A surface that mixes hydrocarbon with exposed backbone and charged side chains poses a difficult recognition problem. A partner must cover the nonpolar patches while compensating any polar group it strips of water. The DUF6318 domain-containing protein from Arthrobacter presents such a surface, formed from helices, strands and loops, and its partner here is a 67-residue minibinder. All structures and binding effects described are computed predictions, with no experimental measurement behind them.

Target sequence: MKPALADENSAEGLEAFTKYWFELFSYGYETNDWVPFEAVTDPRCEACANVTTAVKEIYSENGWVSGADSEVGDFVTDFRVNTQGSIGSNVEVGQGESTIYLKGGQIAEQVAKGPPAFKAIFSAHLEGRWVMLDFGAPEGTE

Starting binder sequence: DNAFLYRAYRYFESSPIRSEAFRESLEELRRILERLERAGEDDSALRFKALIVLFRLGRMEMSGDDQ

Predicted starting complex, target first:
């Protein structure tokens, strides 16, 4: 369910969209329904594609994923369009505990909760809505 | 198919060195892929193990581990 604020071309709108985007990620993990996530995510996001493909293949083997929530904390953006036409944000994300099940319901793997940390995310507002383009390292940290 | 596994490995390998857990998982994936190359694409148990390691690497990547 997309909040109305998540379509606004503003810093507050981008924050709302980013939270919504992580909710779609968690939904994909839990259900293997990636259509809503992929509708707002650039197919050239290689990190995104690697993760969604791995999960789709787990499900194709009759395994599944449980948990895998992401908690969004602090959100920082200068809301400035870069030369590529995107806006960068630093998002504090904490990954919750997750479990991978084998066919038949035995636990194949448990992945521990990770500590919160900041992740750079680049998005663009196109035709009245946001699209997540890619993750990145902050420029100039090298 | 196994082409995806190799492409995903190269993606994670190209990241800067991070936590020891990330490096260990990346090395684990490398060893699995070497075994899959010899065994071919019919080793579904080994391929599933590679998918689990890719899932772990993905969770670490999305948690903001420094690059």
């Amino acid at each position: 369910m997309k909040p109305a604020l998540a379509d606004e071309n503003s810093a507050e709108g981008l924050e709302a969209f980013t939270k919504y985007w992580f909710e779609l990620f968690s939904y994909g993990y839990e259900t293997n329904d990636w259509v809503p996530f992929e509708a707002v995510t650039d197919p050239r996001c290689e990190a995104c594609a690697n993760v969604t493909t791995a999960v789709k293949e787990i499900y194709s083997e009759n395994g599944w994923v449980s948990g895998a929530d992401s908690e969004v904390g602090d959100f920082v953006t200068d809301f400035r369009v870069n030369t590529q036409g995107s806006i960068g944000s630093n998002v504090e994300v904490g990954q919750g505990e997750s479990t991978i099940y084998l066919k038949g319901g035995q636990i194949a793997e448990q992945v521990a909760k990770g500590p919160p940390a900041f992740k750079a995310i680049f998005s663009a507002h196109l035709e009245g809505r946001w699209v997540m383009l890619d993750f990145g390292a902050p420029e100039g940290t090298e | 198919d196994n082409a995806f596994l190799y492409r995903a490995y190269r993606y994670f390998e190209s990241s800067p060195i991070r936590s020891e857990a990330f490096r260990e998982s990346l090395e684990e994936l490398r060893r699995i892929l070497e075994r899959l190359e010899r065994a071919g694409e019919d080793d579904s148990a080994l391929r599933f193990k590679a998918l689990i390691v890719l899932f772990r690497l993905g969770r670490m990547e999305m948690s903001g581990d420094d690059q």

The binder's first helix lies against the target helix bearing Glu46, Ala47 and Asn50, while its third helix runs across a broader stretch, from target Glu57 to Gln95 and Lys119. Each variant is built on and compared with the current lead, initially the starting design.

The first substitution is R59P. Binder Arg59 hydrogen-bonds to the backbone of target Ala68, Asp69 and Gly96 and to Gln95, and also leans against Ala68 and Gln95. Predicted affinity falls sharply. The model cannot place the proline with confidence, so its contacts are unknown. Proline has no hydrogen-bond donor and tends to disrupt helices, and either property could contribute.

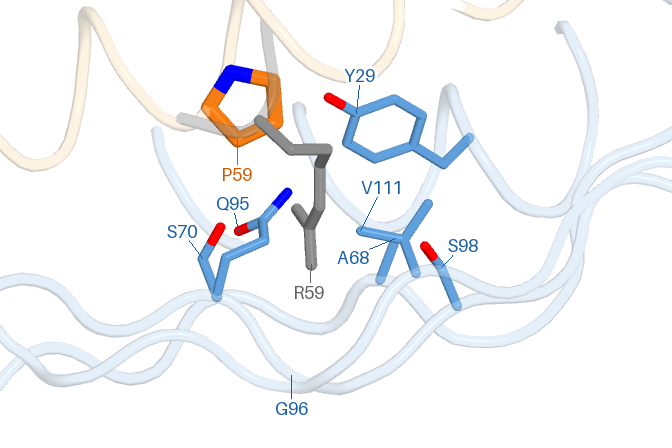
R59P near target Ala68, Gln95 and Gly96, with the old side chain in gray, the new one in orange and target residues in blue. In every panel, a dashed line is a polar contact in that particular model; the discussion ignores those that don't recur across predictions.

M62Q replaces a binder methionine that rests against target Phe25, Ala47 and Phe135. The variant scores below the starting design. Glutamine still touches both phenylalanines and hydrogen-bonds to target Tyr29 and Gln95, but loses Ala47. The new bonds probably fail to repay the cost of moving an amide from water into aromatic surroundings.

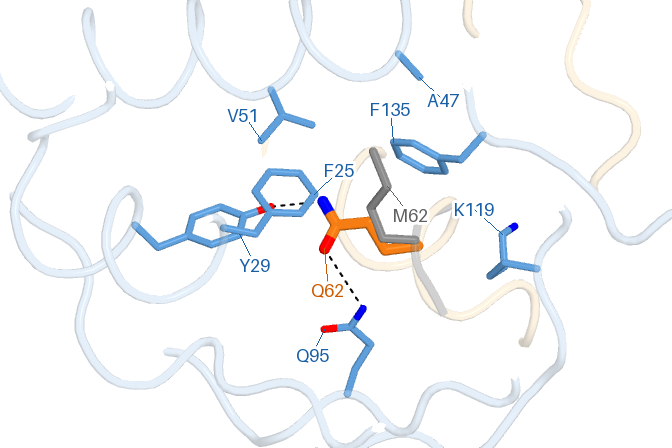
M62Q among target Phe25, Tyr29, Ala47, Gln95 and Phe135.

In the first helix, Y11M removes the binder ring that covers target Glu46 and Ala47. This variant is predicted to bind much more weakly. Methionine keeps both neighbors and adds target Asn50, while binder Arg59 loses its bond to the target's Asp69 backbone. A flexible chain may cover this patch less well than a flat, rigid ring, even though it reaches more residues.

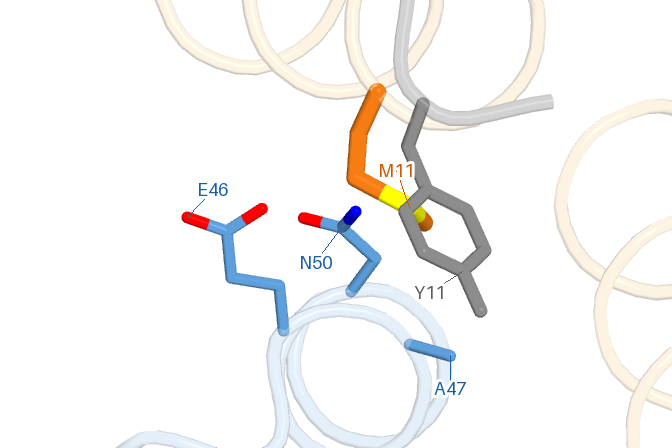
Y11M beside target Glu46, Ala47 and Asn50.

Y11W changes the same tyrosine over target Glu46 and Ala47, together with D65A at a binder loop residue that has no stable target contact. Predicted affinity rises, and the variant becomes the current lead with both substitutions. Tryptophan covers the same residues, and Ala65 only grazes target Ala117. Elsewhere, binder Phe12 now meets target Asn50 and binder Arg59 meets target Tyr29. The broader indole is a plausible source of the gain, but its effect cannot be separated from removal of the aspartate.

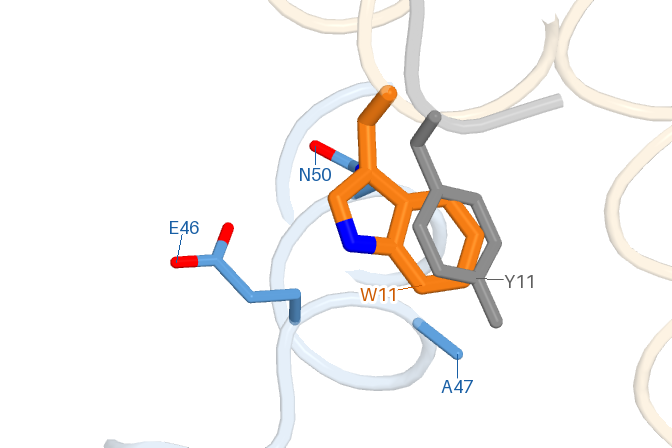
Y11W beside target Glu46, Ala47 and Asn50.

R59Q shortens and neutralizes the binder arginine that lies against target Tyr29 and Gln95 and bonds to the backbone of Ala68, Asp69 and Gly96. The result scores below the current lead. Glutamine makes only a hydrogen bond to target Tyr29. It apparently lacks the reach and the spread of donors with which a guanidinium group spans the loops.

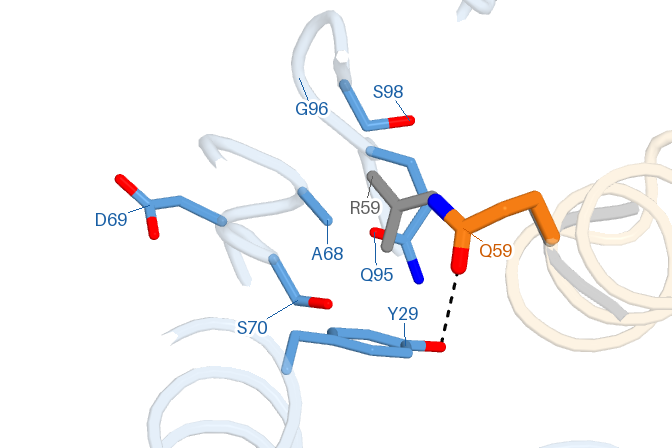
R59Q with target Tyr29, Ala68, Asp69, Gln95 and Gly96.

Another variant pairs L51Q with E61A. Binder Leu51 lies against target Glu57 and Ile58, while binder Glu61 touches target Ala47 and holds Lys119 through a salt bridge and a backbone hydrogen bond. Predicted affinity falls steeply. Gln51 loses Ile58, Ala61 retains only the backbone bond, and binder Phe48 slips off target Ile100. Lost nonpolar packing and the missing ion pair are both possible causes.

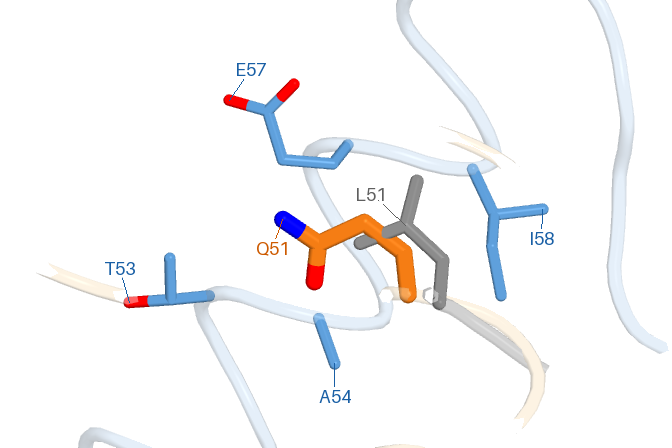
L51Q near target Ala54, Glu57 and Ile58.

F4S and R59K together replace the binder ring lying on target Asn50, Thr53 and Ala54 and the arginine bonded to the target loops. The combination is predicted to bind more weakly. Ser4 gives up the ring's packing for a hydrogen bond to target Glu57. Lys59 bonds to target Ser98 and the Gly96 backbone, but releases Ala68 and Asp69. Either loss could account for the decline.

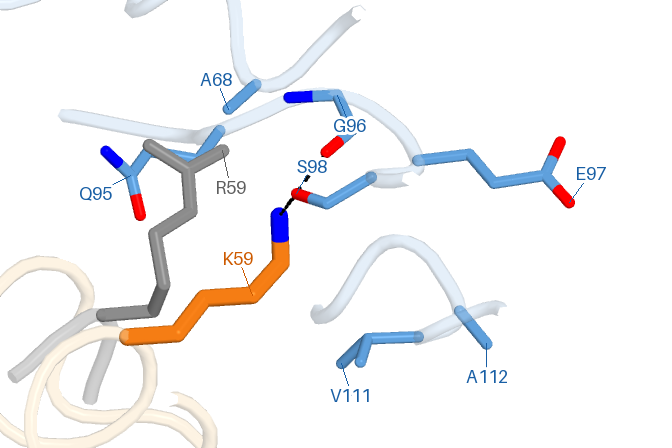
R59K with target Ala68, Gln95, Gly96, Ser98 and Val111.

S15Q lengthens a binder loop residue that makes no lasting contact with the target. Predicted affinity is essentially unchanged, and the substitution is not kept. Glutamine finds no partner either, as expected for a polar residue away from the interface.

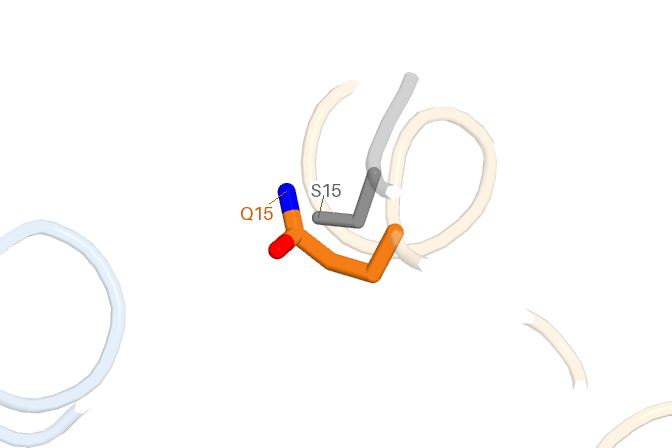
S15Q, with no target residue close enough to be drawn.

R59K alone preserves the positive charge of the binder arginine that bridges target Ala68, Asp69, Gln95 and Gly96. It scores below the current lead. Here lysine merely rests against Gln95, with none of the backbone hydrogen bonds. Charge alone thus seems insufficient, probably because a compact ammonium group cannot span the acceptors reached by arginine's planar head.

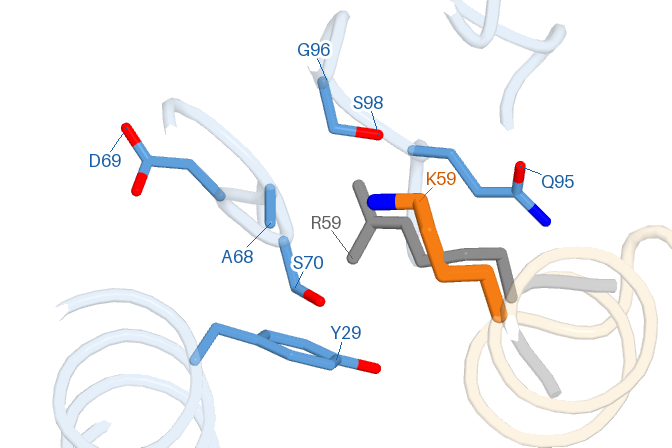
R59K with target Tyr29, Ala68, Asp69, Gln95 and Gly96.

E61K reverses the charge of the binder glutamate that touches target Ala47 and pairs with Lys119. The variant scores about level with the current lead, which stays in place. The salt bridge and the Ala47 contact disappear, but the backbone hydrogen bond to Lys119 survives. The ion pair therefore appears to contribute little. This shifts suspicion for the L51Q and E61A result toward position 51, although neither substitution is tested alone.

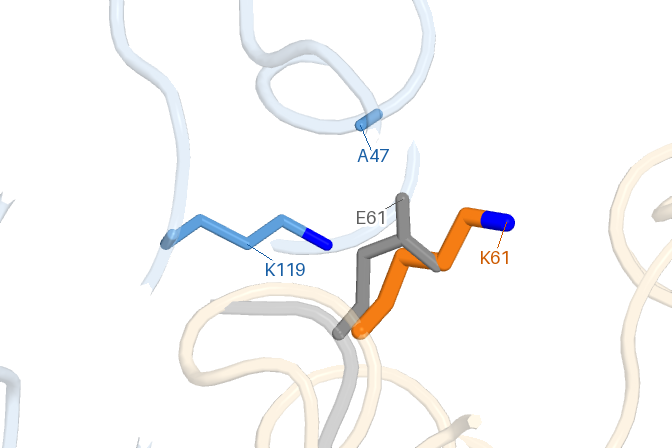
E61K beside target Ala47 and Lys119.

With S63F, a ring replaces the small binder serine adjoining target Val93 and Gln95. Predicted affinity falls. Phenylalanine keeps those neighbors and adds target Phe22, Phe25 and Gly94, but binder Arg59 leaves target Tyr29 and Ala68 and moves toward Ser98, Val111 and Ala112. The added bulk seems to gain its packing at the expense of the arginine's original position.

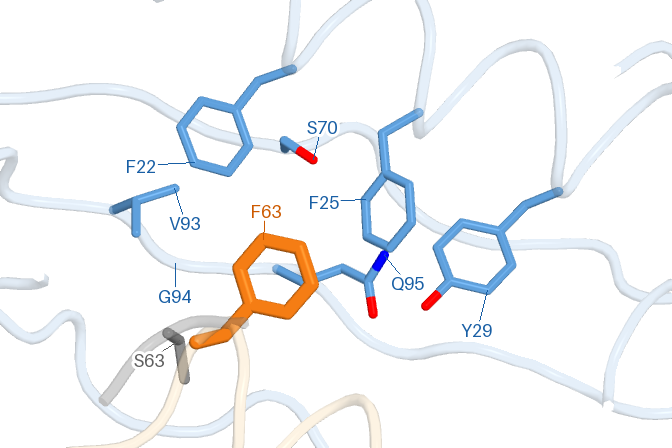
S63F among target Phe22, Phe25, Val93, Gly94 and Gln95.

L51K is combined with R56H. Binder Leu51 contacts target Glu57 and Ile58, and binder Arg56 forms a salt bridge with target Glu109 while lying against Val111. The pair scores far below the current lead. Lys51 forms salt bridges with target Glu57 and Glu61 but abandons Ile58, and His56 holds Glu109 by a hydrogen bond instead of an ion pair. Binder Arg47 also loses target Glu57, and binder Phe48 loses target Ile100. The new charge pairs apparently cannot offset these losses, though the share of each substitution is unknown.

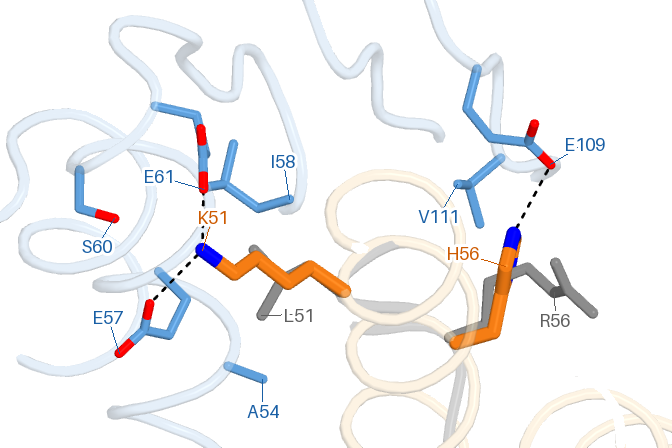
L51K and R56H with target Glu57, Ile58, Glu61, Glu109 and Val111.

F12D and F55Y alter two binder phenylalanines. Phe12 touches target Asn50, while Phe55 nests among target Tyr29, Val55, Val65, Ser98, Ile100 and Val111. The variant is predicted to bind far more weakly. Asp12 has no stable target contact. Tyr55 keeps most of its neighbors and hydrogen-bonds to Ser98, while binder Arg59 loses its bond to the target's Ala68 backbone. A hydroxyl may fit poorly in this largely nonpolar pocket, but losing the ring at position 12 could matter as much.

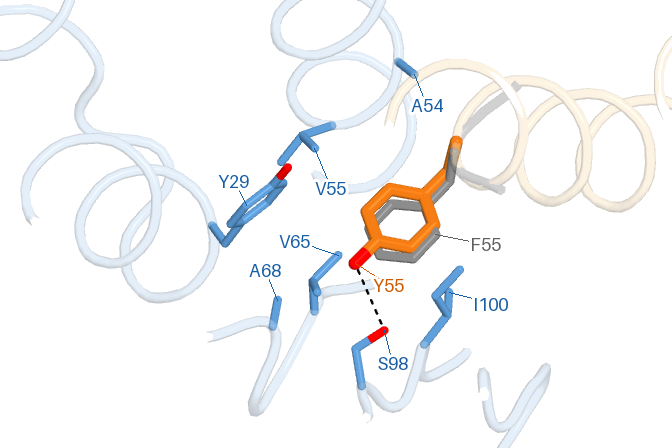
F55Y among target Tyr29, Val55, Val65, Ser98 and Ile100.

K49R exchanges one basic residue for another in the binder's third helix, where the lysine has no persistent target contact. Predicted affinity rises, and this variant becomes the current lead, adding Arg49 to Trp11 and Ala65. The arginine has no persistent target contact either, and the only addition is between binder Met62 and target Val51. The contacts do not explain the gain, although an indirect effect on the helix is conceivable.

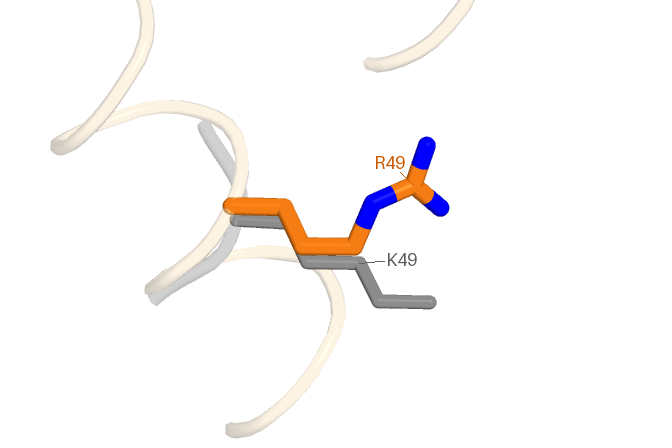
K49R, with no target residue near enough to be drawn.

S14R accompanies R59Q in another variant. Binder Ser14 has no regular partner on the target, whereas binder Arg59 still bonds to target Ala68, Asp69, Gln95 and Gly96. The variant scores below the new lead. Arg14 gains a salt bridge to target Glu46, but Gln59 again bonds only to target Tyr29. The outcome resembles that of R59Q alone, suggesting that the added ion pair does not replace the loop bonds.

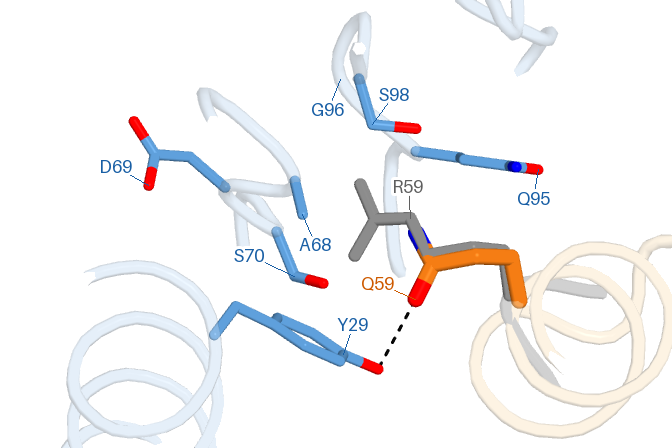
R59Q with target Tyr29, Ala68, Asp69, Gln95 and Gly96.

L51I with R59Q changes the binder leucine now lying on target Ala54, Glu57 and Ile58, along with the arginine bonded to the loop backbone. Predicted affinity falls a long way. Ile51 keeps the leucine's neighbors, and Gln59 bonds to target Tyr29, Gln95 and Ser98 without recovering the backbone bonds. Binder Phe48 again loses target Ile100. The drop exceeds that of R59Q alone on the preceding lead, hinting that a β-branched side chain fits position 51 poorly, although L51I is never isolated.

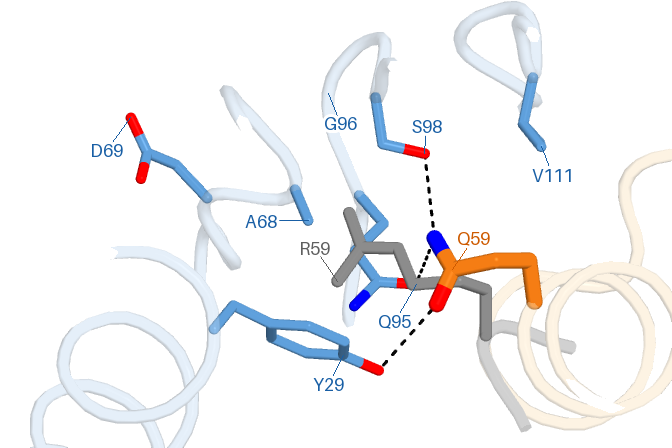
R59Q with target Tyr29, Ala68, Gln95, Ser98 and Val111.

The best design overall carries Y11W, K49R and D65A. It scores far above the starting design, and its interface is modelled with confidence, including a hydrogen bond from binder Trp11 to target Glu46.

Final binder sequence: DNAFLYRAYRWFESSPIRSEAFRESLEELRRILERLERAGEDDSALRFRALIVLFRLGRMEMSGADQ

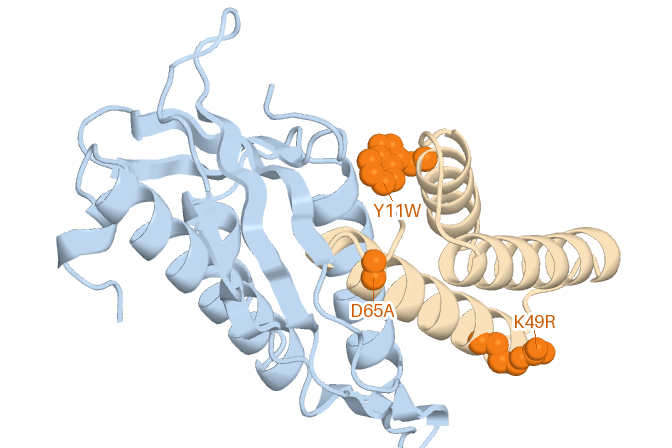
The whole final complex, with the target in pale blue, the binder in pale orange and side chains that differ from the start as orange spheres.

For this target, the predictions favor a nonpolar helical face with a precisely placed polar anchor. That anchor is arginine at binder position 59, reaching the backbone of target Ala68, Asp69 and Gly96, where proline, glutamine and lysine all fare worse. Binder position 11 favors an aromatic ring over target Glu46 and Ala47, position 62 favors methionine over glutamine beside target Phe25 and Phe135, and position 63 favors a small residue that leaves the arginine undisturbed.

Binder Leu51 and Phe55, with Phe48 and Ile52, cover the nonpolar surface around target Ile58 and Ile100, while Phe4 and Phe12 flank target Asn50 and Arg56 pairs with target Glu109. These residues are worth keeping, though they are either untested or changed only in pairs. Arg49 is favored for reasons that remain unclear, and positions 15 and 61 tolerate the polar replacements tried. The predictions argue against trading nonpolar packing or the arginine's backbone bonds for new salt bridges, side-chain hydrogen bonds or extra bulk.